Student: The target is a viral terminal repeat-encoded protein, or possibly one domain of it: MLKMKINQLNNAKKLYETLFAIEFDSTIEEDWTIDNDSLEAKLFLELSDEGKKVYAMSHAKQWANIVMDMEEEEYRSYYGNDLDYILEEM

The starting design is an 81-residue minibinder: PKEYYRKKFEEARGDKGRFLAVLTELGREALAKVLEHPFEGPYDVYIVLKSLRRIEIILKKGDFDRAIDEALDLVEKVFDN

The predicted pose of the binder on its target:
């Protein structure tokens, strides 16, 4: 029996845009200096403000795409009912 | 650029500090390259940075064969377009 993925629901585009915005804002607001001595953190911090925004856009796109391919049970483990107003807008 | 980095990483084999220095150089070049035309290739800023993290983890375990392979794959994905 097929389970419906989030990207097959009504308002999938609006949900994607909302997930993107949440993740982008979270990434931009993250303090990369706390407990992070990796090469990844070092090179992220060397990026210009525009480069950091490109990183956040890329990350948000990847995460939003992952979420949109989830089945409902997995989606609920991350978001519960917080975004149901989008899913039920129809 | 693959043969340039292959030589540099092979010269750094067995020397984690030297390998990390070459990897840092590669990371800076790769980031500069993908930022010239964002989102146009198979790798972007996020994926480059995550690849560097994975390679560093492999390097810390002392697996120079795997670290070289992963580093050269990064070179191919960023520059071989």
């Amino acid at each position: 029996m097929l389970k419906m993925k989030i990207n097959q629901l009504n308002n999938a585009k609006k949900l994607y845009e909302t997930l993107f915005a949440i993740e982008f804002d979270s990434t931009i607001e993250e303090d990369w200096t706390i407990d992070n001595d990796s090469l990844e953190a070092k090179l992220f911090l060397e990026l210009s403000d525009e480069g950091k925004k490109v990183y956040a856009m890329s990350h948000a796109k990847q995460w939003a795409n992952i979420v949109m391919d989830m089945e409902e049970e997995e989606y609920r483990s991350y978001y519960g009912n917080d975004l149901d107003y989008i899913l039920e807008e129809m | 650029p693959k043969e340039y980095y292959r030589k540099k990483f092979e010269e750094a084999r067995g020397d984690k500090g030297r390998f990390l220095a070459v990897l840092t150089e590669l990371g800076r070049e790769a980031l500069a390259k993908v930022l010239e035309h964002p989102f146009e290739g198979p790798y972007d800023v996020y994926i480059v940075l995550k690849s560097l993290r994975r390679i560093e983890i492999i390097l810390k375990k002392g697996d120079f064969d795997r670290a070289i392979d992963e580093a050269l794959d990064l070179v191919e994905k960023v520059f071989d377009n």

Where do they meet?

Tutor: On a mostly helical stretch of the target, from Asp37 to Gln62. It mixes hydrophobic residues such as Leu39, Leu43 and Val54 with polar ones such as Glu40, Glu46 and Ser58. The binder faces it with its second and third helices and the loop between them. All structures and binding effects here come from computation, not experiment.

Student: Is the binder mutation R28Y harmful or helpful?

Tutor: Very harmful, the prediction says. Arg28, in the second helix, forms a salt bridge with the target's Glu46, despite the like charge of nearby Lys42. Tyrosine cannot supply that positive charge, but the variant has no reliable docked structure, so the cause is uncertain.

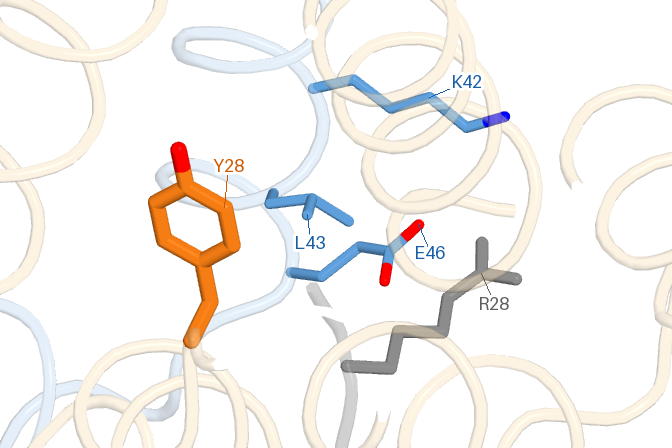
R28Y overlaid on the earlier pose, with the old side chain gray, the new one orange, and target Lys42, Leu43 and Glu46 blue. In every panel, a dashed line is a polar contact in that particular model; the discussion ignores those that don't recur across predictions.

Student: So if I introduce R28K, does binding go down?

Tutor: No, it is predicted to hold steady. Lysine keeps the bridge to the target's Glu46 and leans on Leu43, which suggests that positive charge is what matters here. With no gain, Arg28 stays.

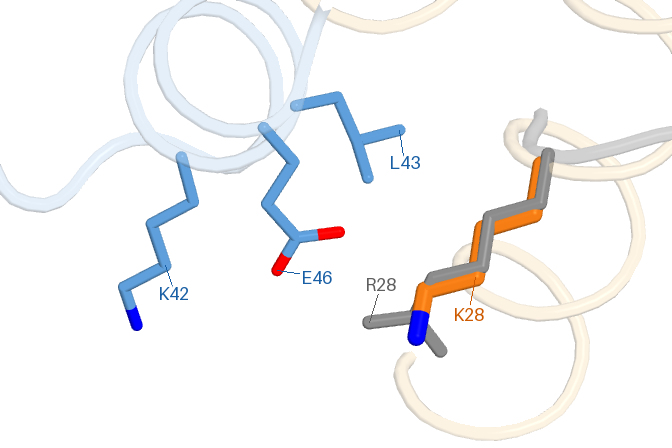
R28K beside target Lys42, Leu43 and Glu46.

Student: Does G27D strengthen the binder's hold?

Tutor: No, predicted binding gets weaker. Gly27, also in the second helix, only grazes the target's Leu43, while aspartate presses against it. Some contacts form elsewhere, but the binder's Leu23 loses the target's Leu39. A carboxylate is probably a poor neighbor for leucine.

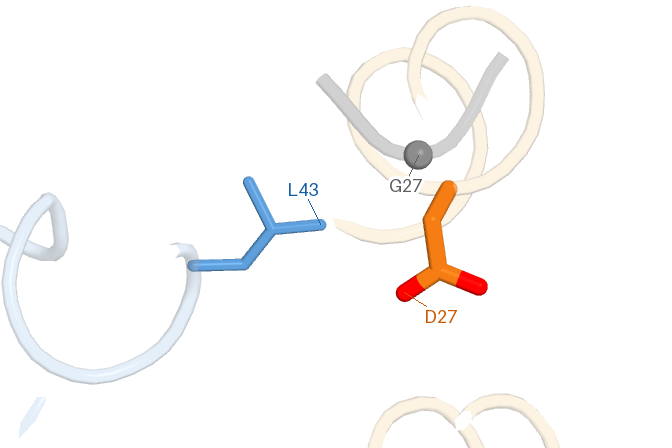
G27D next to target Leu43.

Student: Is L20V/E56M harmful or helpful?

Tutor: Harmful, by the calculation. In the second helix, Val20 loses leucine's faint touch on the target's Leu39. In the third, Met56 rests against Leu39 but gives up glutamate's hydrogen bond to its backbone. The binder's Lys50 also loses its salt bridge to the target's Glu40. The lost polar contacts may explain it, though neither mutation can be singled out.

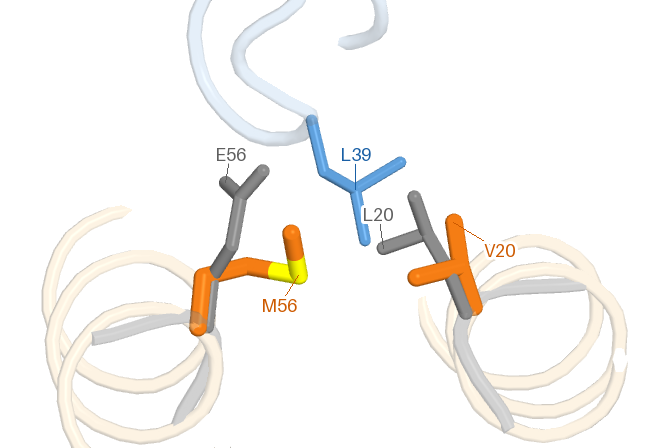
L20V/E56M near target Leu39, with the old binder overlaid on the new pose.

Student: If I introduce L23I, does binding go down?

Tutor: No, modelled binding barely moves. Both side chains sit against the target's Leu39 from the second helix, and either branching seems acceptable. Leu23 stays.

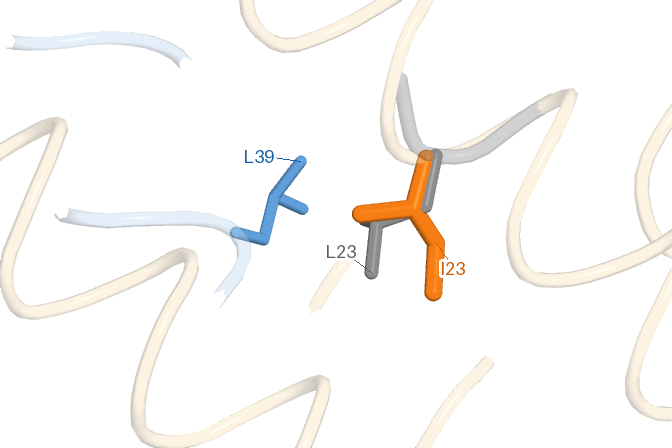
L23I beside target Leu39.

Student: Does L35H strengthen the hold?

Tutor: Yes, it strengthens predicted binding. Leu35, in the second helix, lies against the target's Val54, whereas histidine has no consistent partner. The binder's Phe39 loses its contacts too, but its Leu31 and Val45 reach the target's Leu47, and its Leu49 reaches Leu43. The gain may come from this repacking. The working design now carries L35H.

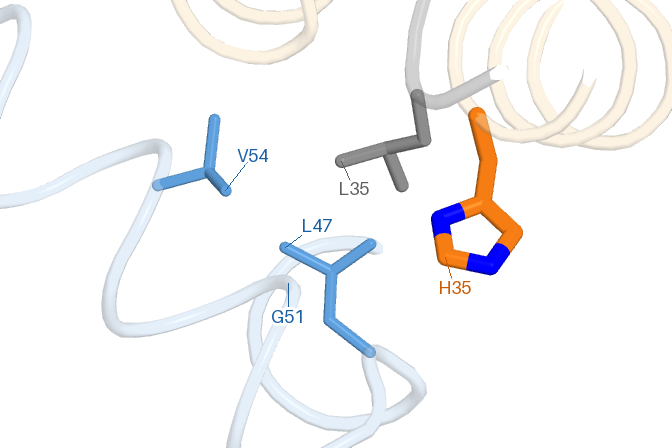
L35H with target Leu47, Gly51 and Val54.

Student: Is L49F harmful or helpful?

Tutor: Strongly harmful, as computed. Leu49, in the third helix, nestles among the target's Glu40, Leu43, Phe44 and Tyr55. Phenylalanine keeps these and adds Leu47, but the binder's Leu31 and Val45 lose Leu47, and its Lys50 stops packing against Glu40. Despite new contacts elsewhere, the ring may be crowding a space that suits leucine.

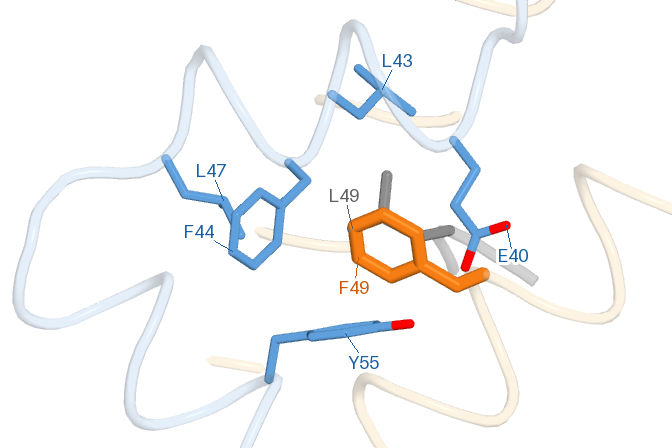
L49F among target Glu40, Leu43, Phe44, Leu47 and Tyr55.

Student: If I introduce D44N/V45P, does binding go down?

Tutor: No, it is predicted to go up. Asn44, in the loop, keeps aspartate's hydrogen bond to the target's Ser58 while shedding a negative charge near an acidic protein. Pro45 keeps valine's contacts with Leu47 and Val54 and trades Tyr55 for Gly51. It sits at the start of the third helix, where proline generally fits well.

The binder's His35 now meets the target's Leu47 and hydrogen-bonds to Ser48, and its Phe39 reaches Glu50. The mutations share the credit, and both join the working design.

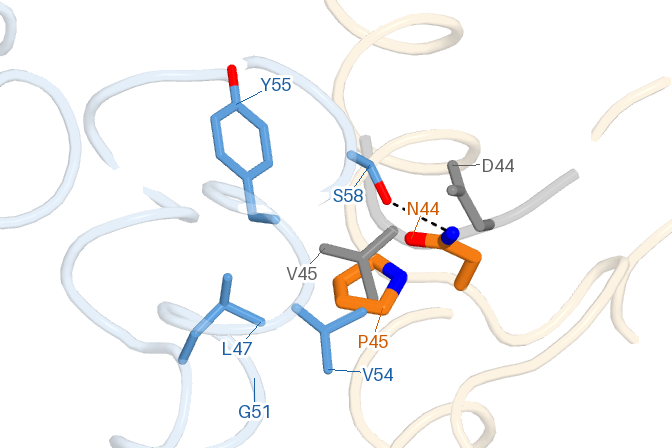
D44N/V45P facing target Leu47, Gly51, Val54, Tyr55 and Ser58.

Student: Does L31K/Y46V strengthen the hold?

Tutor: No, predicted binding gets much weaker. Leu31, in the second helix, covers the target's Leu43 and Leu47, while Tyr46, in the third, spans Tyr55, Ser58 and His59. The variant cannot be placed with confidence. A charge among leucines or the loss of a broad ring could each be responsible.

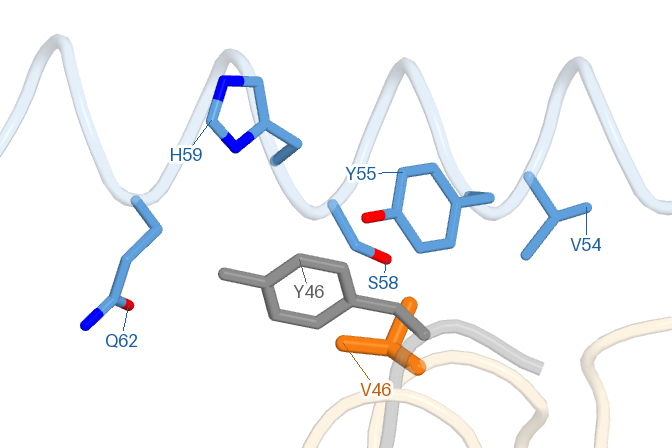
Y46V overlaid on the earlier pose, with target Val54, Tyr55, Ser58, His59 and Gln62.

Student: Is H35L/N44D harmful or helpful?

Tutor: Very harmful, in the model. It restores two starting residues while keeping Pro45. Leu35 moves to the target's Gly51 and Val54, giving up histidine's contact with Leu47 and its hydrogen bonds to Ser48. Asp44 touches Ser58 but no longer hydrogen-bonds to it. Proline alone seems insufficient, although the two reversions cannot be weighed separately.

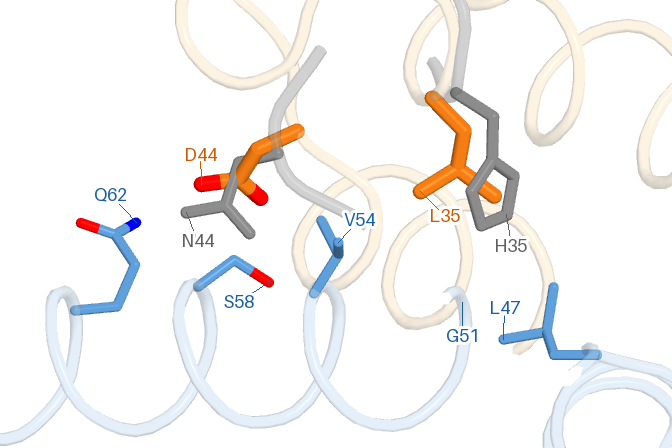
H35L/N44D with target Leu47, Gly51, Val54, Ser58 and Gln62, the old binder overlaid on the new pose.

Student: If I introduce I47L, does binding go down?

Tutor: Yes, the prediction has it dropping sharply. Ile47, in the binder's third helix, has no lasting target contact, and leucine only brushes the target's Gln62, so direct contacts don't explain it. However, the binder's His35 loses its packing on Leu47 and a hydrogen bond to Ser48, and its Phe39 loses Glu50. Perhaps isoleucine helps position them.

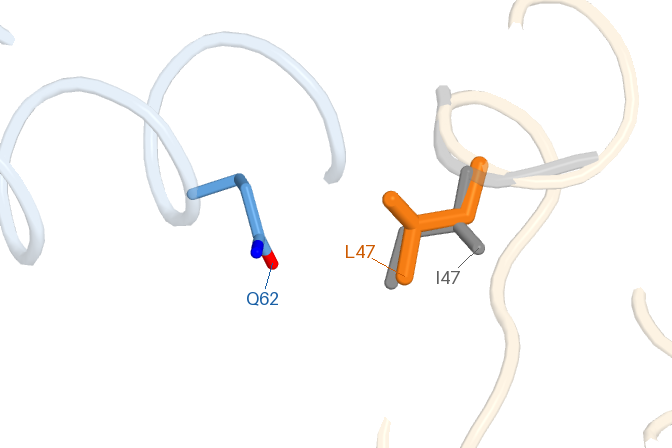
I47L near target Gln62, with the old binder overlaid on the new pose.

Student: Does F39M/R53P strengthen the hold?

Tutor: No, computed binding is far weaker. The loop's Phe39 lies across the target's Glu50, Gly51 and Val54, and methionine retains only Val54. Pro53 touches the target's Glu40 as arginine does, but proline within the third helix removes a backbone hydrogen bond and may bend it. Either could account for the loss.

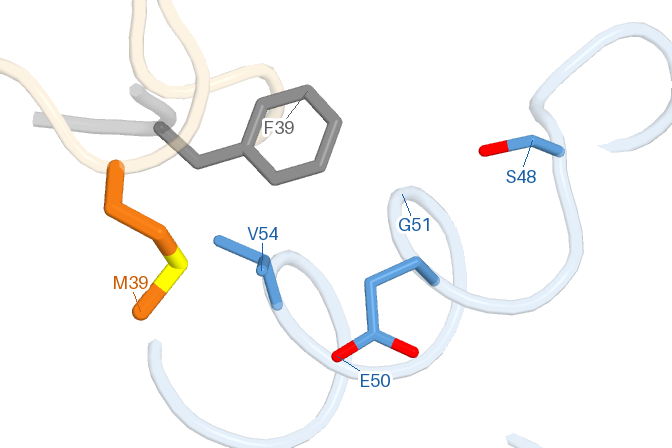
F39M with target Ser48, Glu50, Gly51 and Val54.

Student: Is D80E harmful or helpful?

Tutor: Neither, going by the prediction. This position near the binder's C-terminus has no regular target contact with either residue, and the charge is unchanged. Asp80 stays.

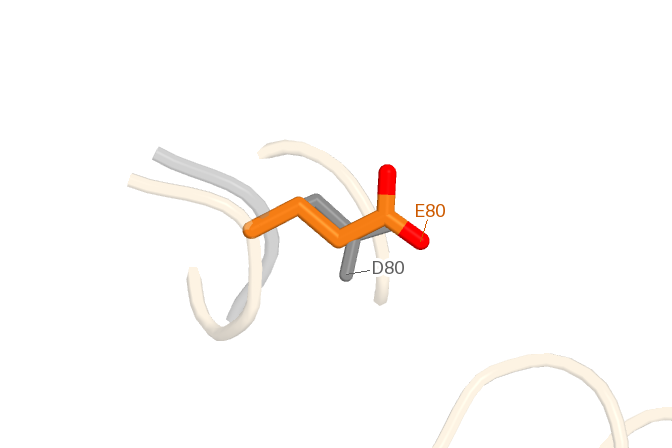
D80E, with no target residue close enough to draw.

Student: If I introduce F39D/L49M, does binding go down?

Tutor: Yes, it is expected to drop steeply. Asp39 hardly reaches the target's Val54 and puts a negative charge where the ring lay against Glu50. Met49 keeps leucine's partners and adds Leu47, while the binder's Leu52 loses the target's Leu39. Losing the ring is a plausible cause, but methionine may contribute.

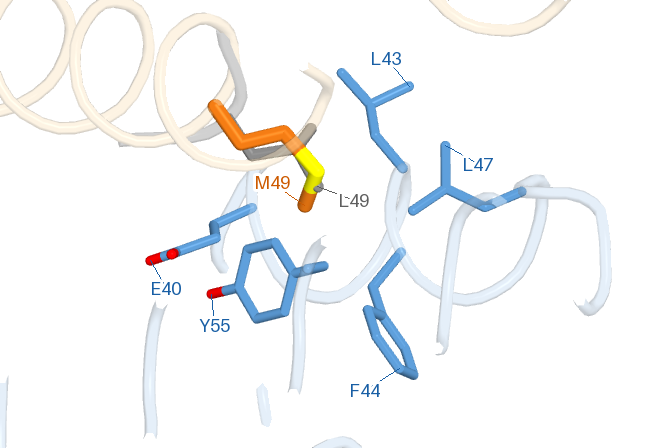
L49M among target Glu40, Leu43, Phe44, Leu47 and Tyr55.

Student: Does L31W strengthen the hold?

Tutor: No, modelled binding weakens. Tryptophan keeps leucine's contacts with the target's Leu43 and Leu47, and adds Glu46 and a hydrogen bond to the Leu43 backbone. But the binder's Arg28 loses Leu43, and its His35 loses a hydrogen bond to Ser48. The large ring seems to gain contacts at its neighbors' expense.

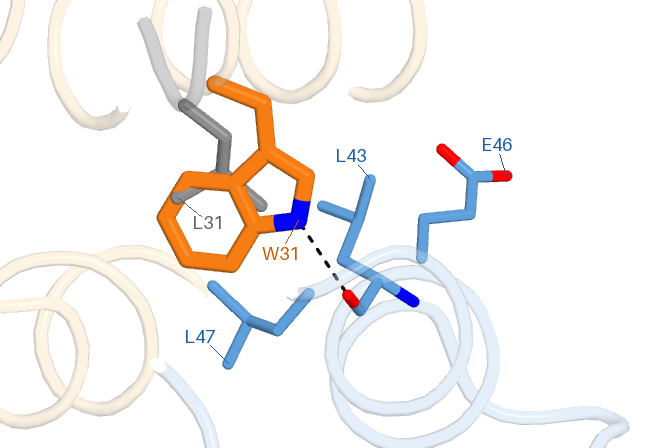
L31W against target Leu43, Glu46 and Leu47.

Student: Is P45F harmful or helpful?

Tutor: Predicted to be very harmful. Phenylalanine retains the target's Leu47 and Val54 but loses Gly51. The binder's His35 again loses Leu47 and a hydrogen bond to Ser48, and its Phe39 loses Glu50. Compact proline probably allows a close approach that a bulky ring prevents.

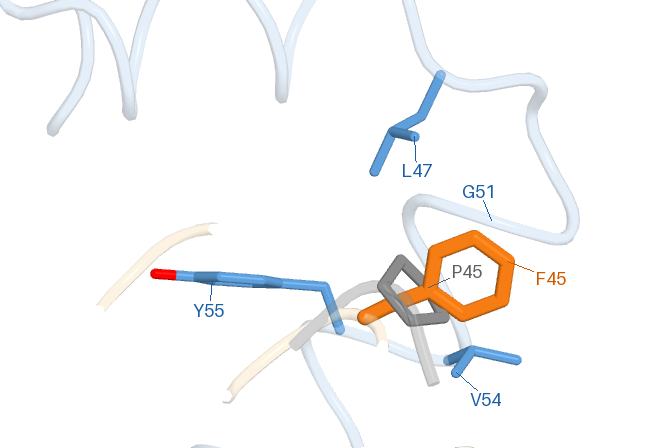
P45F with target Leu47, Gly51, Val54 and Tyr55.

Student: Which design comes out best overall?

Tutor: The one carrying L35H/D44N/V45P. It is predicted to bind far better than the start, with a confidently modelled interface.

Its sequence is: PKEYYRKKFEEARGDKGRFLAVLTELGREALAKVHEHPFEGPYNPYIVLKSLRRIEIILKKGDFDRAIDEALDLVEKVFDN

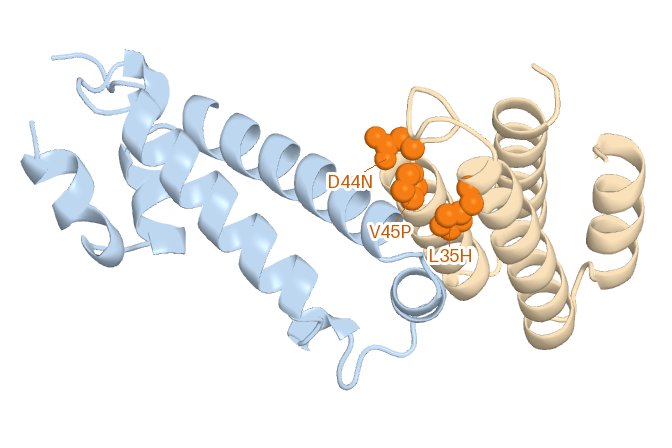
The final complex, with the target pale blue, the binder pale orange, and side chains that differ from the start as orange spheres.

Student: What does this target want from a binder?

Tutor: The predictions favor moderately sized hydrophobic residues at the center: binder Leu31 over the target's Leu43 and Leu47, Leu49 against Phe44 and Tyr55, and leucine or isoleucine at 23 against Leu39. Compact Pro45 sits by the target's Gly51, flanked by the binder's aromatic Phe39 and Tyr46, though evidence for those rings comes only from paired mutations.

Around that core, they favor a positive charge at binder position 28 for the target's Glu46, and His35 and Asn44, together with Pro45, for hydrogen bonds to Ser48 and Ser58. The best design also keeps Lys50 paired with the target's Glu40, and Glu56 bonded to the Leu39 backbone.

They argue against large aromatic rings at binder positions 28, 31, 45 and 49, aspartate at 27, and even the modest swap of Ile47 for leucine. Extra contacts at one position tend to be a poor trade when its neighbors lose theirs.